# Substitutions in a nanobody designed against a halobacterial acetyltransferase

The target was a GNAT family N-acetyltransferase from Halobacteria, possibly a single domain of the full protein. The site comprised two helical stretches and the strands and loops beside them, a surface that mixed small and nonpolar residues with glutamates.

Target sequence: MTGGAGRRIEVREAAGNDALDVRRVLDGALLEVPEELDERIRAGEVLVSTDDGAVTGALVLDGSRVEAVAVRPRRRGNGIGSELVAAAAERVDGPLAADFRPDVRPFYESLGFEVEEAENDGNGGTEGVDHLRGRLHQGLD

Starting nanobody (VHH) sequence: QVQLVESGGGLVQAGGSLRLSCAASGSIANAFRVGWYRQAPGKQRELVAAIFRNGKTYYADSVKGRFTLSRDNAKNTVYLQMNSLKPEDTAVYYCNVIIGNSYWGQGTQVTVSS

Folding the sequences together gives this model.
Amino acid sequence: MTGGAGRRIEVREAAGNDALDVRRVLDGALLEVPEELDERIRAGEVLVSTDDGAVTGALVLDGSRVEAVAVRPRRRGNGIGSELVAAAAERVDGPLAADFRPDVRPFYESLGFEVEEAENDGNGGTEGVDHLRGRLHQGLD
Amino acid sequence: QVQLVESGGGLVQAGGSLRLSCAASGSIANAFRVGWYRQAPGKQRELVAAIFRNGKTYYADSVKGRFTLSRDNAKNTVYLQMNSLKPEDTAVYYCNVIIGNSYWGQGTQVTVSS
């Protein structure tokens, strides 16, 4: 079922009663769940996507950095990740940033992030640690 | 509330071309992203091409060099020029616009025959 007229994905700030579902979404994507998730939610740093009240995805902001973004596997392909990123972009002045492993680069590029070359001295001198940094420019003006 | 209407789909021989159009009922000039998804039978819908507000483009690896996304803000229309079509491009193509909310068209069928 693709984008049916009777169903709509909504993005909003997470509320306290979303905490369990946010944990489930992040954990299901093999992402670390912040220890102080309840505080992050109260601070307005967590966004959720919902379909008829059911949480379908989550995004965690740390300032202008997207710390985590995840969509339930069966809901992928419906633009939910992009809607979460678009909402995050509206809450941040300037570019969004993200750090991620190279194997998920195509996912972040599909969300609009432009990959910057990581500092070689910071990454190239440390075996077993592989990070890319991406930026999403807001398109202001 | 933005309504999107796709057109330009149809049957075409492999190696051929089609141009898909997506007419929006309102301005899309400030959309965060405009683009096209496709869904082949039995497969998950995938993002094919997108233009972001900042002008950056995205193309799936399977279509790079063959498809070109463009937009005409004066006509509130998004285009997907599809060249060198292959049978694996057969799918329903959906226009998608993110501007505050995400809006979807009903889809247009593209069928590529040998």
């Amino acid at each position: 079922m693709t984008g049916g007229a009777g169903r709509r994905i909504e993005v909003r700030e997470a509320a306290g009663n979303d905490a369990l579902d946010v944990r489930r979404v992040l954990d299901g994507a093999l992402l670390e769940v912040p220890e102080e998730l309840d505080e992050r939610i109260r601070a307005g740093e967590v966004l959720v996507s919902t379909d008829d009240g059911a949480v379908t995805g989550a995004l965690v902001l740390d300032g202008s950095r997207v710390e985590a973004v995840a969509v339930r596997p069966r809901r992928r392909g419906n633009g939910i990740g992009s809607e979460l990123v678009a909402a995050a972009a509206e809450r941040v002045d300037g570019p969004l940033a993200a750090d991620f492993r190279p194997d998920v680069r195509p996912f972040y590029e599909s969300l609009g992030f432009e990959v910057e070359e990581a500092e070689n001295d910071g990454n190239g001198g440390t075996e077993g640690v592989d990070h890319l940094r991406g930026r999403l420019h807001q398109g202001l003006d | 509330q933005v309504q999107l209407v796709e057109s330009g789909g149809g049957l075409v021989q492999a190696g051929g071309s089609l141009r898909l159009s997506c007419a929006a009922s309102g301005s899309i000039a400030n959309a965060f992203r405009v683009g096209w998804y496709r869904q082949a039978p039995g497969k998950q819908r995938e993002l094919v091409a997108a233009i972001f507000r900042n002008g950056k483009t995205y193309y799936a690896d399977s279509v790079k060099g063959r498809f070109t996304l463009s937009r005409d803000n004066a006509k509130n229309t998004v285009y997907l020029q599809m060249n060198s079509l292959k049978p694996e491009d057969t799918a329903v193509y959906y226009c998608n616009v993110i501007i505050g909310n995400s809006y979807w068209g009903q889809g247009t069928q593209v069928t590529v025959s040998s």

Residues are numbered sequentially along each chain, not by an antibody convention. Every structure and outcome here was computed rather than measured, so effects on binding are at best plausible guesses.

In the starting model, the nanobody's CDR1 and CDR3 met the target helix carrying S82, E83 and A86, while CDR2 lay along target residues E109 to E114 and reached H137. Framework residues touched target S110 and the R76 to N78 loop. Each mutant was made from, and compared with, the best design so far, called the incumbent.

## F32L

F32L underperformed the starting design in silico by a wide margin. In CDR1, F32 had rested against target A86, A89 and L136, whereas the leucine mutant could not be docked with confidence. Alanines leave a shallow nonpolar surface, which a broad ring probably covered better than a smaller, branched side chain.

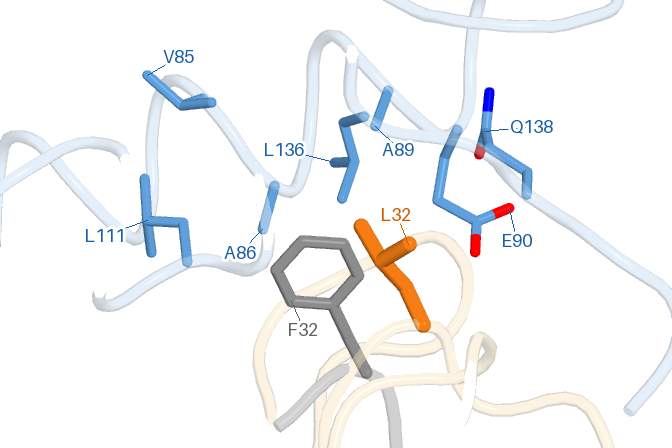
F32L near target A86, A89 and L136, with the old side chain gray, the new one orange and target residues blue, as in all the close-ups. Throughout, dashed lines are the polar contacts of just the one model drawn; only those that persist from model to model count as bonds in the text.

## I98R

The calculation strongly disfavored I98R. The CDR3 isoleucine had packed against target S82, and with arginine no reliable binding arrangement emerged. Target E83 might seem an inviting partner for a positive charge, but the loss of compact nonpolar packing may have mattered more.

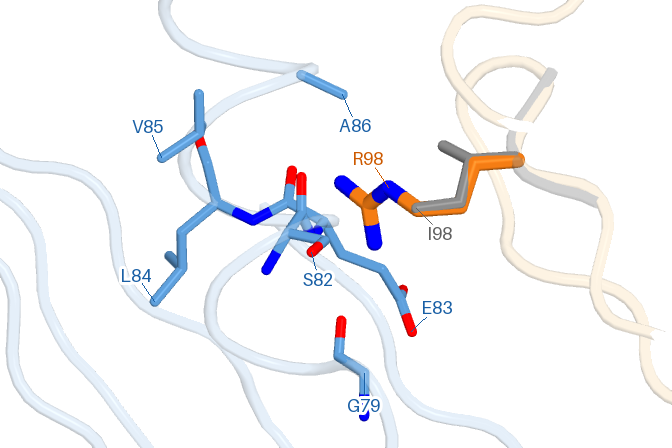
I98R laid onto the earlier design's pose, near target S82, E83 and A86.

## F52R

F52R was also heavily disfavored by the calculation. F52, in CDR2, had covered target L111 and G112, and the mutant's placement was uncertain. Leucine and glycine offer no countercharge, so arginine would presumably have shed water there for little return.

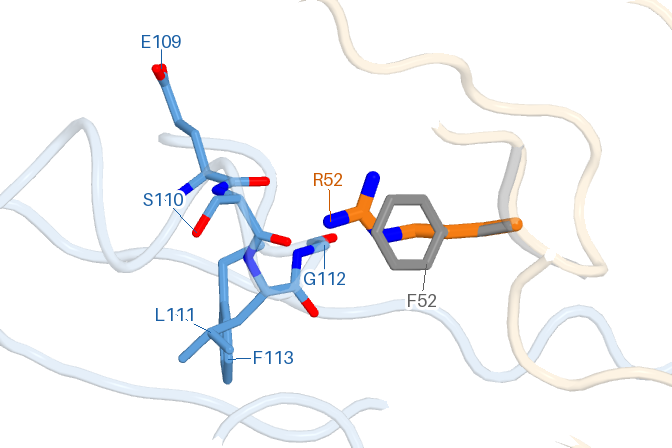
F52R laid onto the earlier design's pose, beside target S110, L111 and G112.

## S102H

With S102H, the design fell far behind the incumbent in silico. S102 of CDR3 had both packed against target E83 and hydrogen-bonded to it, but the histidine mutant gave no trustworthy complex. Histidine can form hydrogen bonds too, so its bulk was the likelier difficulty.

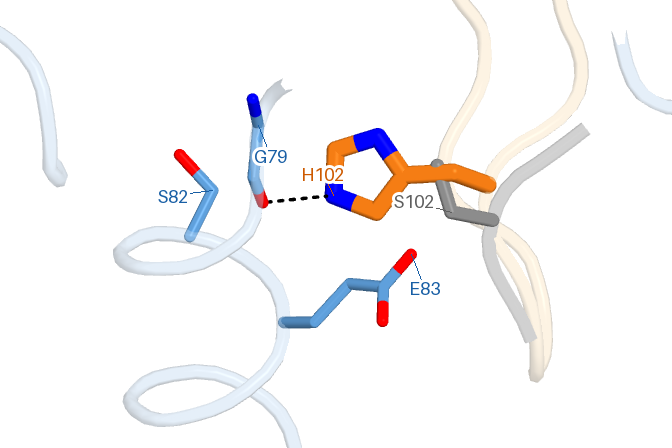
S102H with target G79, S82 and E83.

## S102K

S102K likewise underperformed badly in silico. In principle, lysine could have turned the serine's hydrogen bond with target E83 into a salt bridge, yet the model found no convincing placement. Together with the histidine result, this suggested that the position had little room for a larger side chain, whatever its charge.

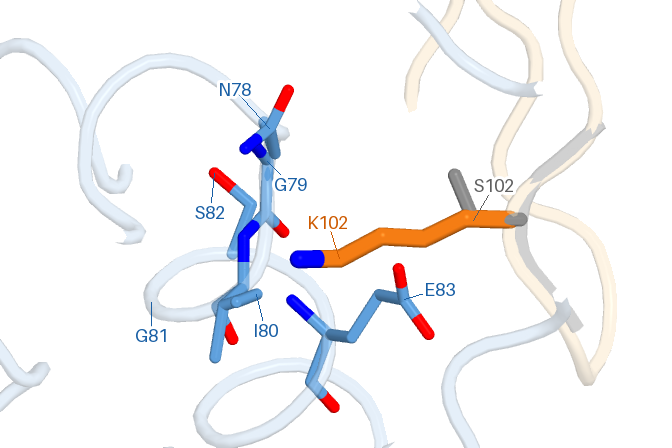
S102K laid onto the earlier design's pose, near target G79, S82 and E83.

## K56H

K56H outperformed the starting design in silico and became the incumbent. The CDR2 lysine had packed against target E114, and histidine did the same, so the contacts alone did not explain the gain. A shorter, more rigid side chain may have settled against this strand at a lower cost in flexibility.

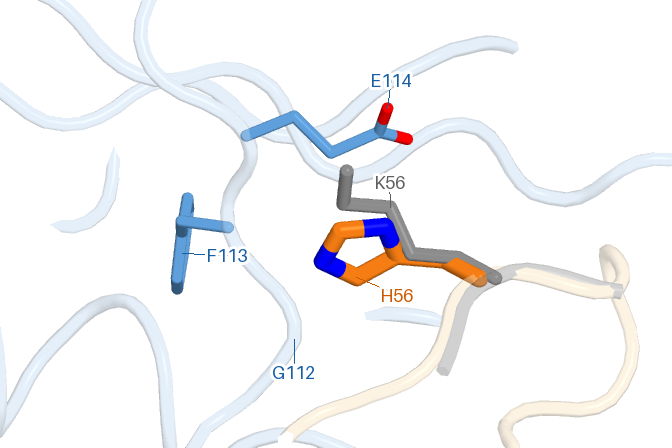
K56H beside target G112, F113 and E114.

## Y58R

Added to the K56H incumbent, Y58R was strongly disfavored by the calculation. Y58 of CDR2 had lain against target E109 and S110, and the arginine mutant had no dependable pose. A possible attraction to E109 apparently could not replace the flat packing surface of the ring.

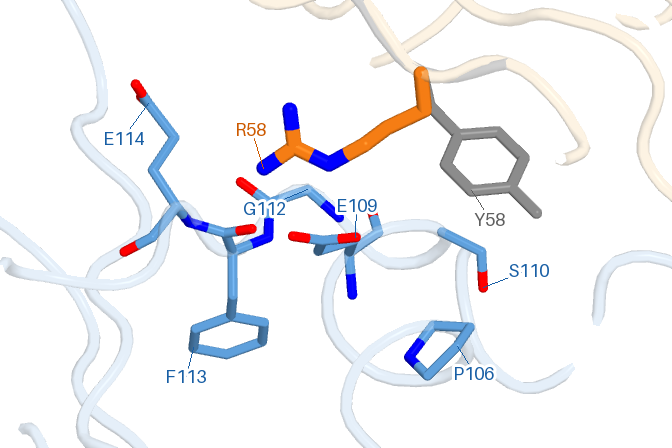
Y58R laid onto the earlier design's pose, near target P106, E109 and S110.

## I98N

I98N fared far worse than the incumbent in silico. In the K56H background, I98 had packed against both S82 and E83 of the target. The mutant adopted a different pose, in which N98 hydrogen-bonded to target D62. That bond belonged to another arrangement altogether, and the shift suggested that a polar side chain of similar size could not hold the original one.

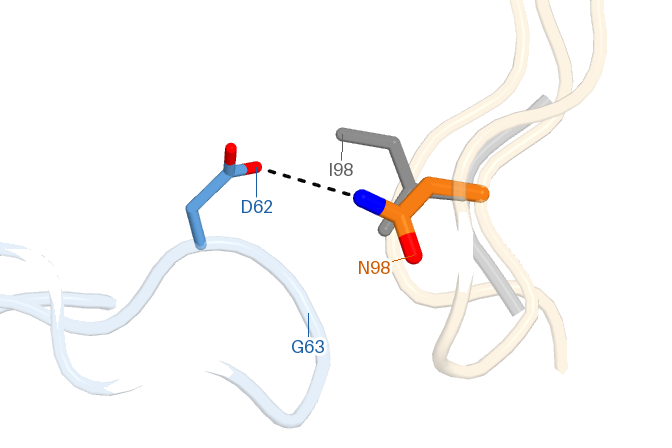
I98N near target D62 and G63, with the old binder laid onto the new pose.

## Y58H

Y58H underperformed the incumbent in silico, though less severely than Y58R had. Histidine kept the tyrosine's packing against target E109 and S110. A flat aromatic ring thus seemed enough to preserve the contact, while the smaller, more polar imidazole probably filled it less well.

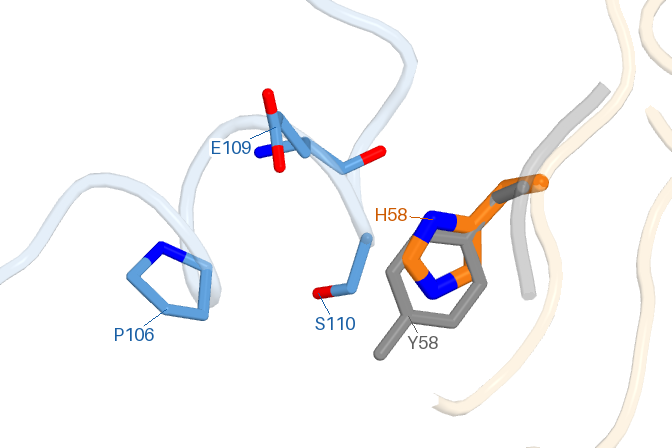
Y58H with target P106, E109 and S110.

## F32L in the K56H background

Once again, the calculation heavily disfavored F32L. In this incumbent, F32 had packed against target V85, A86 and L136, and leucine left the complex poorly defined. The same result in two backgrounds strengthened the inference that this patch needed the size or shape of the ring as well as its hydrophobicity.

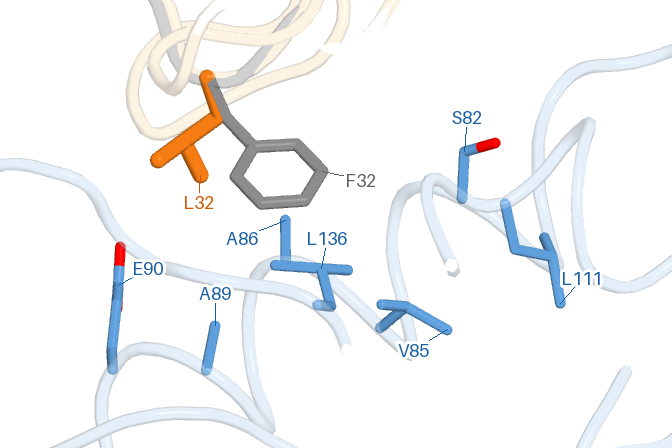
F32L laid onto the earlier design's pose, near target V85, A86 and L136.

## Y58T

Y58T underperformed the incumbent by a large margin in silico. Where tyrosine had packed against target E109 and S110, threonine yielded no credible pose. It retained a hydroxyl but lacked the ring and its reach. Of the replacements at this position, aromatic histidine had cost least, which pointed to the ring as the useful feature.

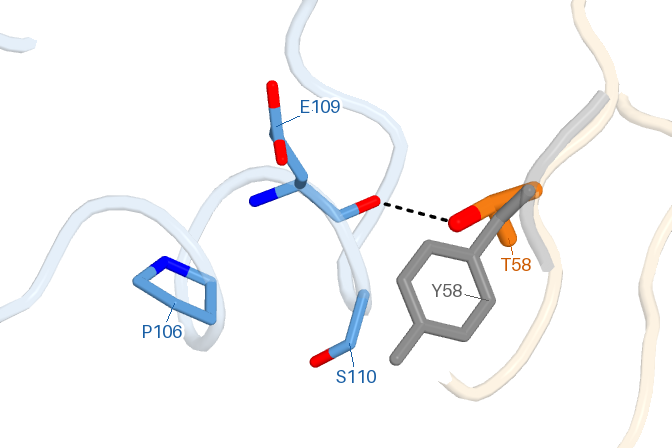
Y58T with target P106, E109 and S110.

## I98Q

The calculation came down strongly against I98Q. Isoleucine's packing on target S82 and E83 gave way to a complex that could not be modelled reliably. Arginine, asparagine and glutamine differ in length and charge but are all polar, so nonpolar packing seemed to be what counted, even against polar target residues.

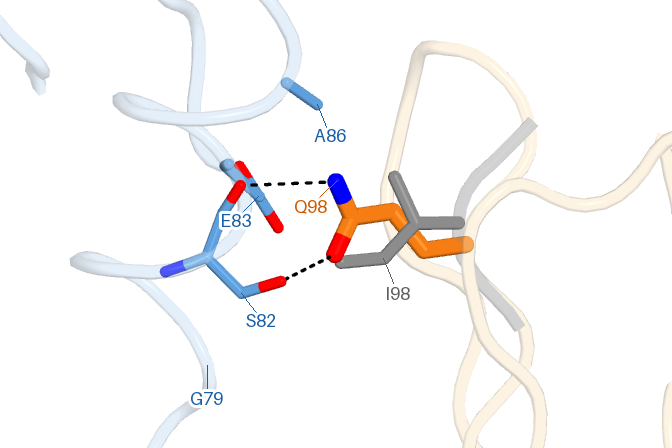
I98Q near target S82, E83 and A86.

## F52I

F52I greatly outperformed the incumbent in silico and was carried forward with K56H. Isoleucine kept the phenylalanine's contacts with target L111 and G112 and also packed against S110. Elsewhere, nanobody R33 gained hydrogen bonds to the side chain and backbone of target S110, and nanobody N54 gained one to the backbone of target G112.

The smaller side chain plausibly let the surfaces close up, bringing these polar groups within reach. Set beside F52R, the result suggested that this position needed nonpolar character but no ring.

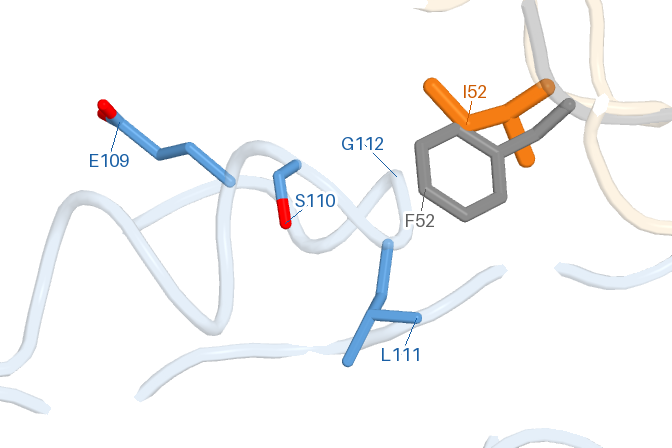
F52I beside target S110, L111 and G112.

## S102G

The calculation favored S102G, which joined F52I and K56H in the incumbent. Just before this substitution, S102 had packed against target E83 and hydrogen-bonded to it through the nanobody backbone. Glycine lost the packing but kept the bond, which required no side chain. Less crowding or a more flexible backbone may have helped, consistent with the poor showing of histidine and lysine.

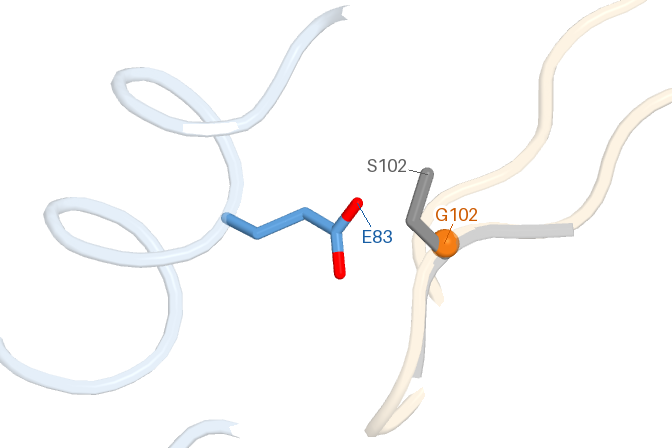
S102G next to target E83.

## N101S

N101S was neither favored nor disfavored by the calculation, and the incumbent stayed as it was. N101 of CDR3 had only grazed target I9 and E83, and serine brushed E83 alone. Nanobody Y103 picked up a contact with target R8, with no evident net benefit. Position 101 appeared to lie at the margin of the interface.

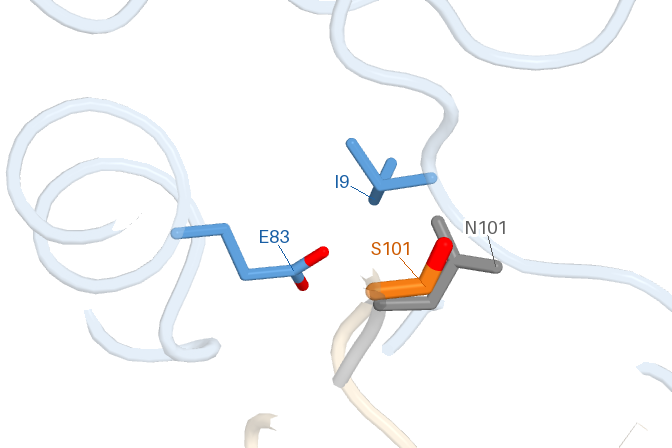
N101S near target I9 and E83.

## The best design

The best design was F52I/K56H/S102G, which far outperformed the starting nanobody in silico and had a confidently predicted interface.

Final sequence: QVQLVESGGGLVQAGGSLRLSCAASGSIANAFRVGWYRQAPGKQRELVAAIIRNGHTYYADSVKGRFTLSRDNAKNTVYLQMNSLKPEDTAVYYCNVIIGNGYWGQGTQVTVSS

In this model, nanobody H56 packed against target G112 and E114 and also hydrogen-bonded to E114. Nanobody R53 formed a salt bridge with target E90, and the framework residue W104 still rested against target N78.

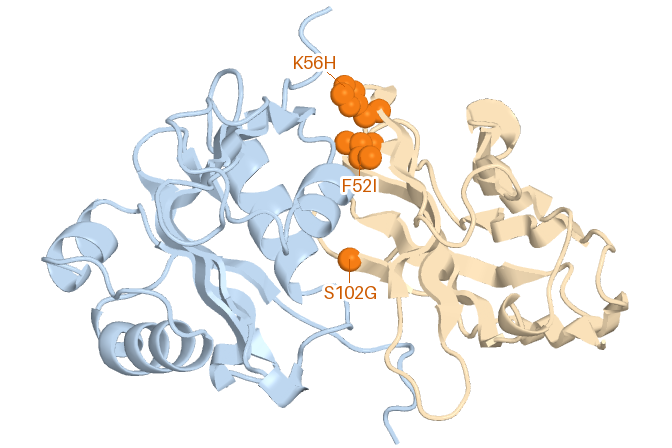
The whole final complex, with the target pale blue, the nanobody pale orange and the side chains that differ from the start shown as orange spheres.

## What this target wants from a binder

The predictions favored an interface built on close-fitting packing. Nanobody position 32 did best with phenylalanine over target A86 and L136, and position 58 with tyrosine against target E109 and S110. Isoleucine suited both position 52, over target S110 to G112, and position 98, against target S82, although no other nonpolar residue was tried at 98.

Around that core, the predictions favored histidine over lysine at position 56, beside target E114, and glycine at 102, where the backbone bonded to target E83. Nanobody R33 bonded to target S82 and S110, R53 to E90, and N54 to the backbone of G112 and H137. None of these three was substituted, so their importance rested on the modelled contacts alone. Position 101 accepted asparagine or serine about equally.

The calculations argued against shrinking or removing the rings at 32 and 58, placing arginine at 52 or polar residues at 98, and adding bulk at 102. Despite the site's glutamates, every arginine or lysine introduced was strongly disfavored, so fit appeared to be a better guide than charge.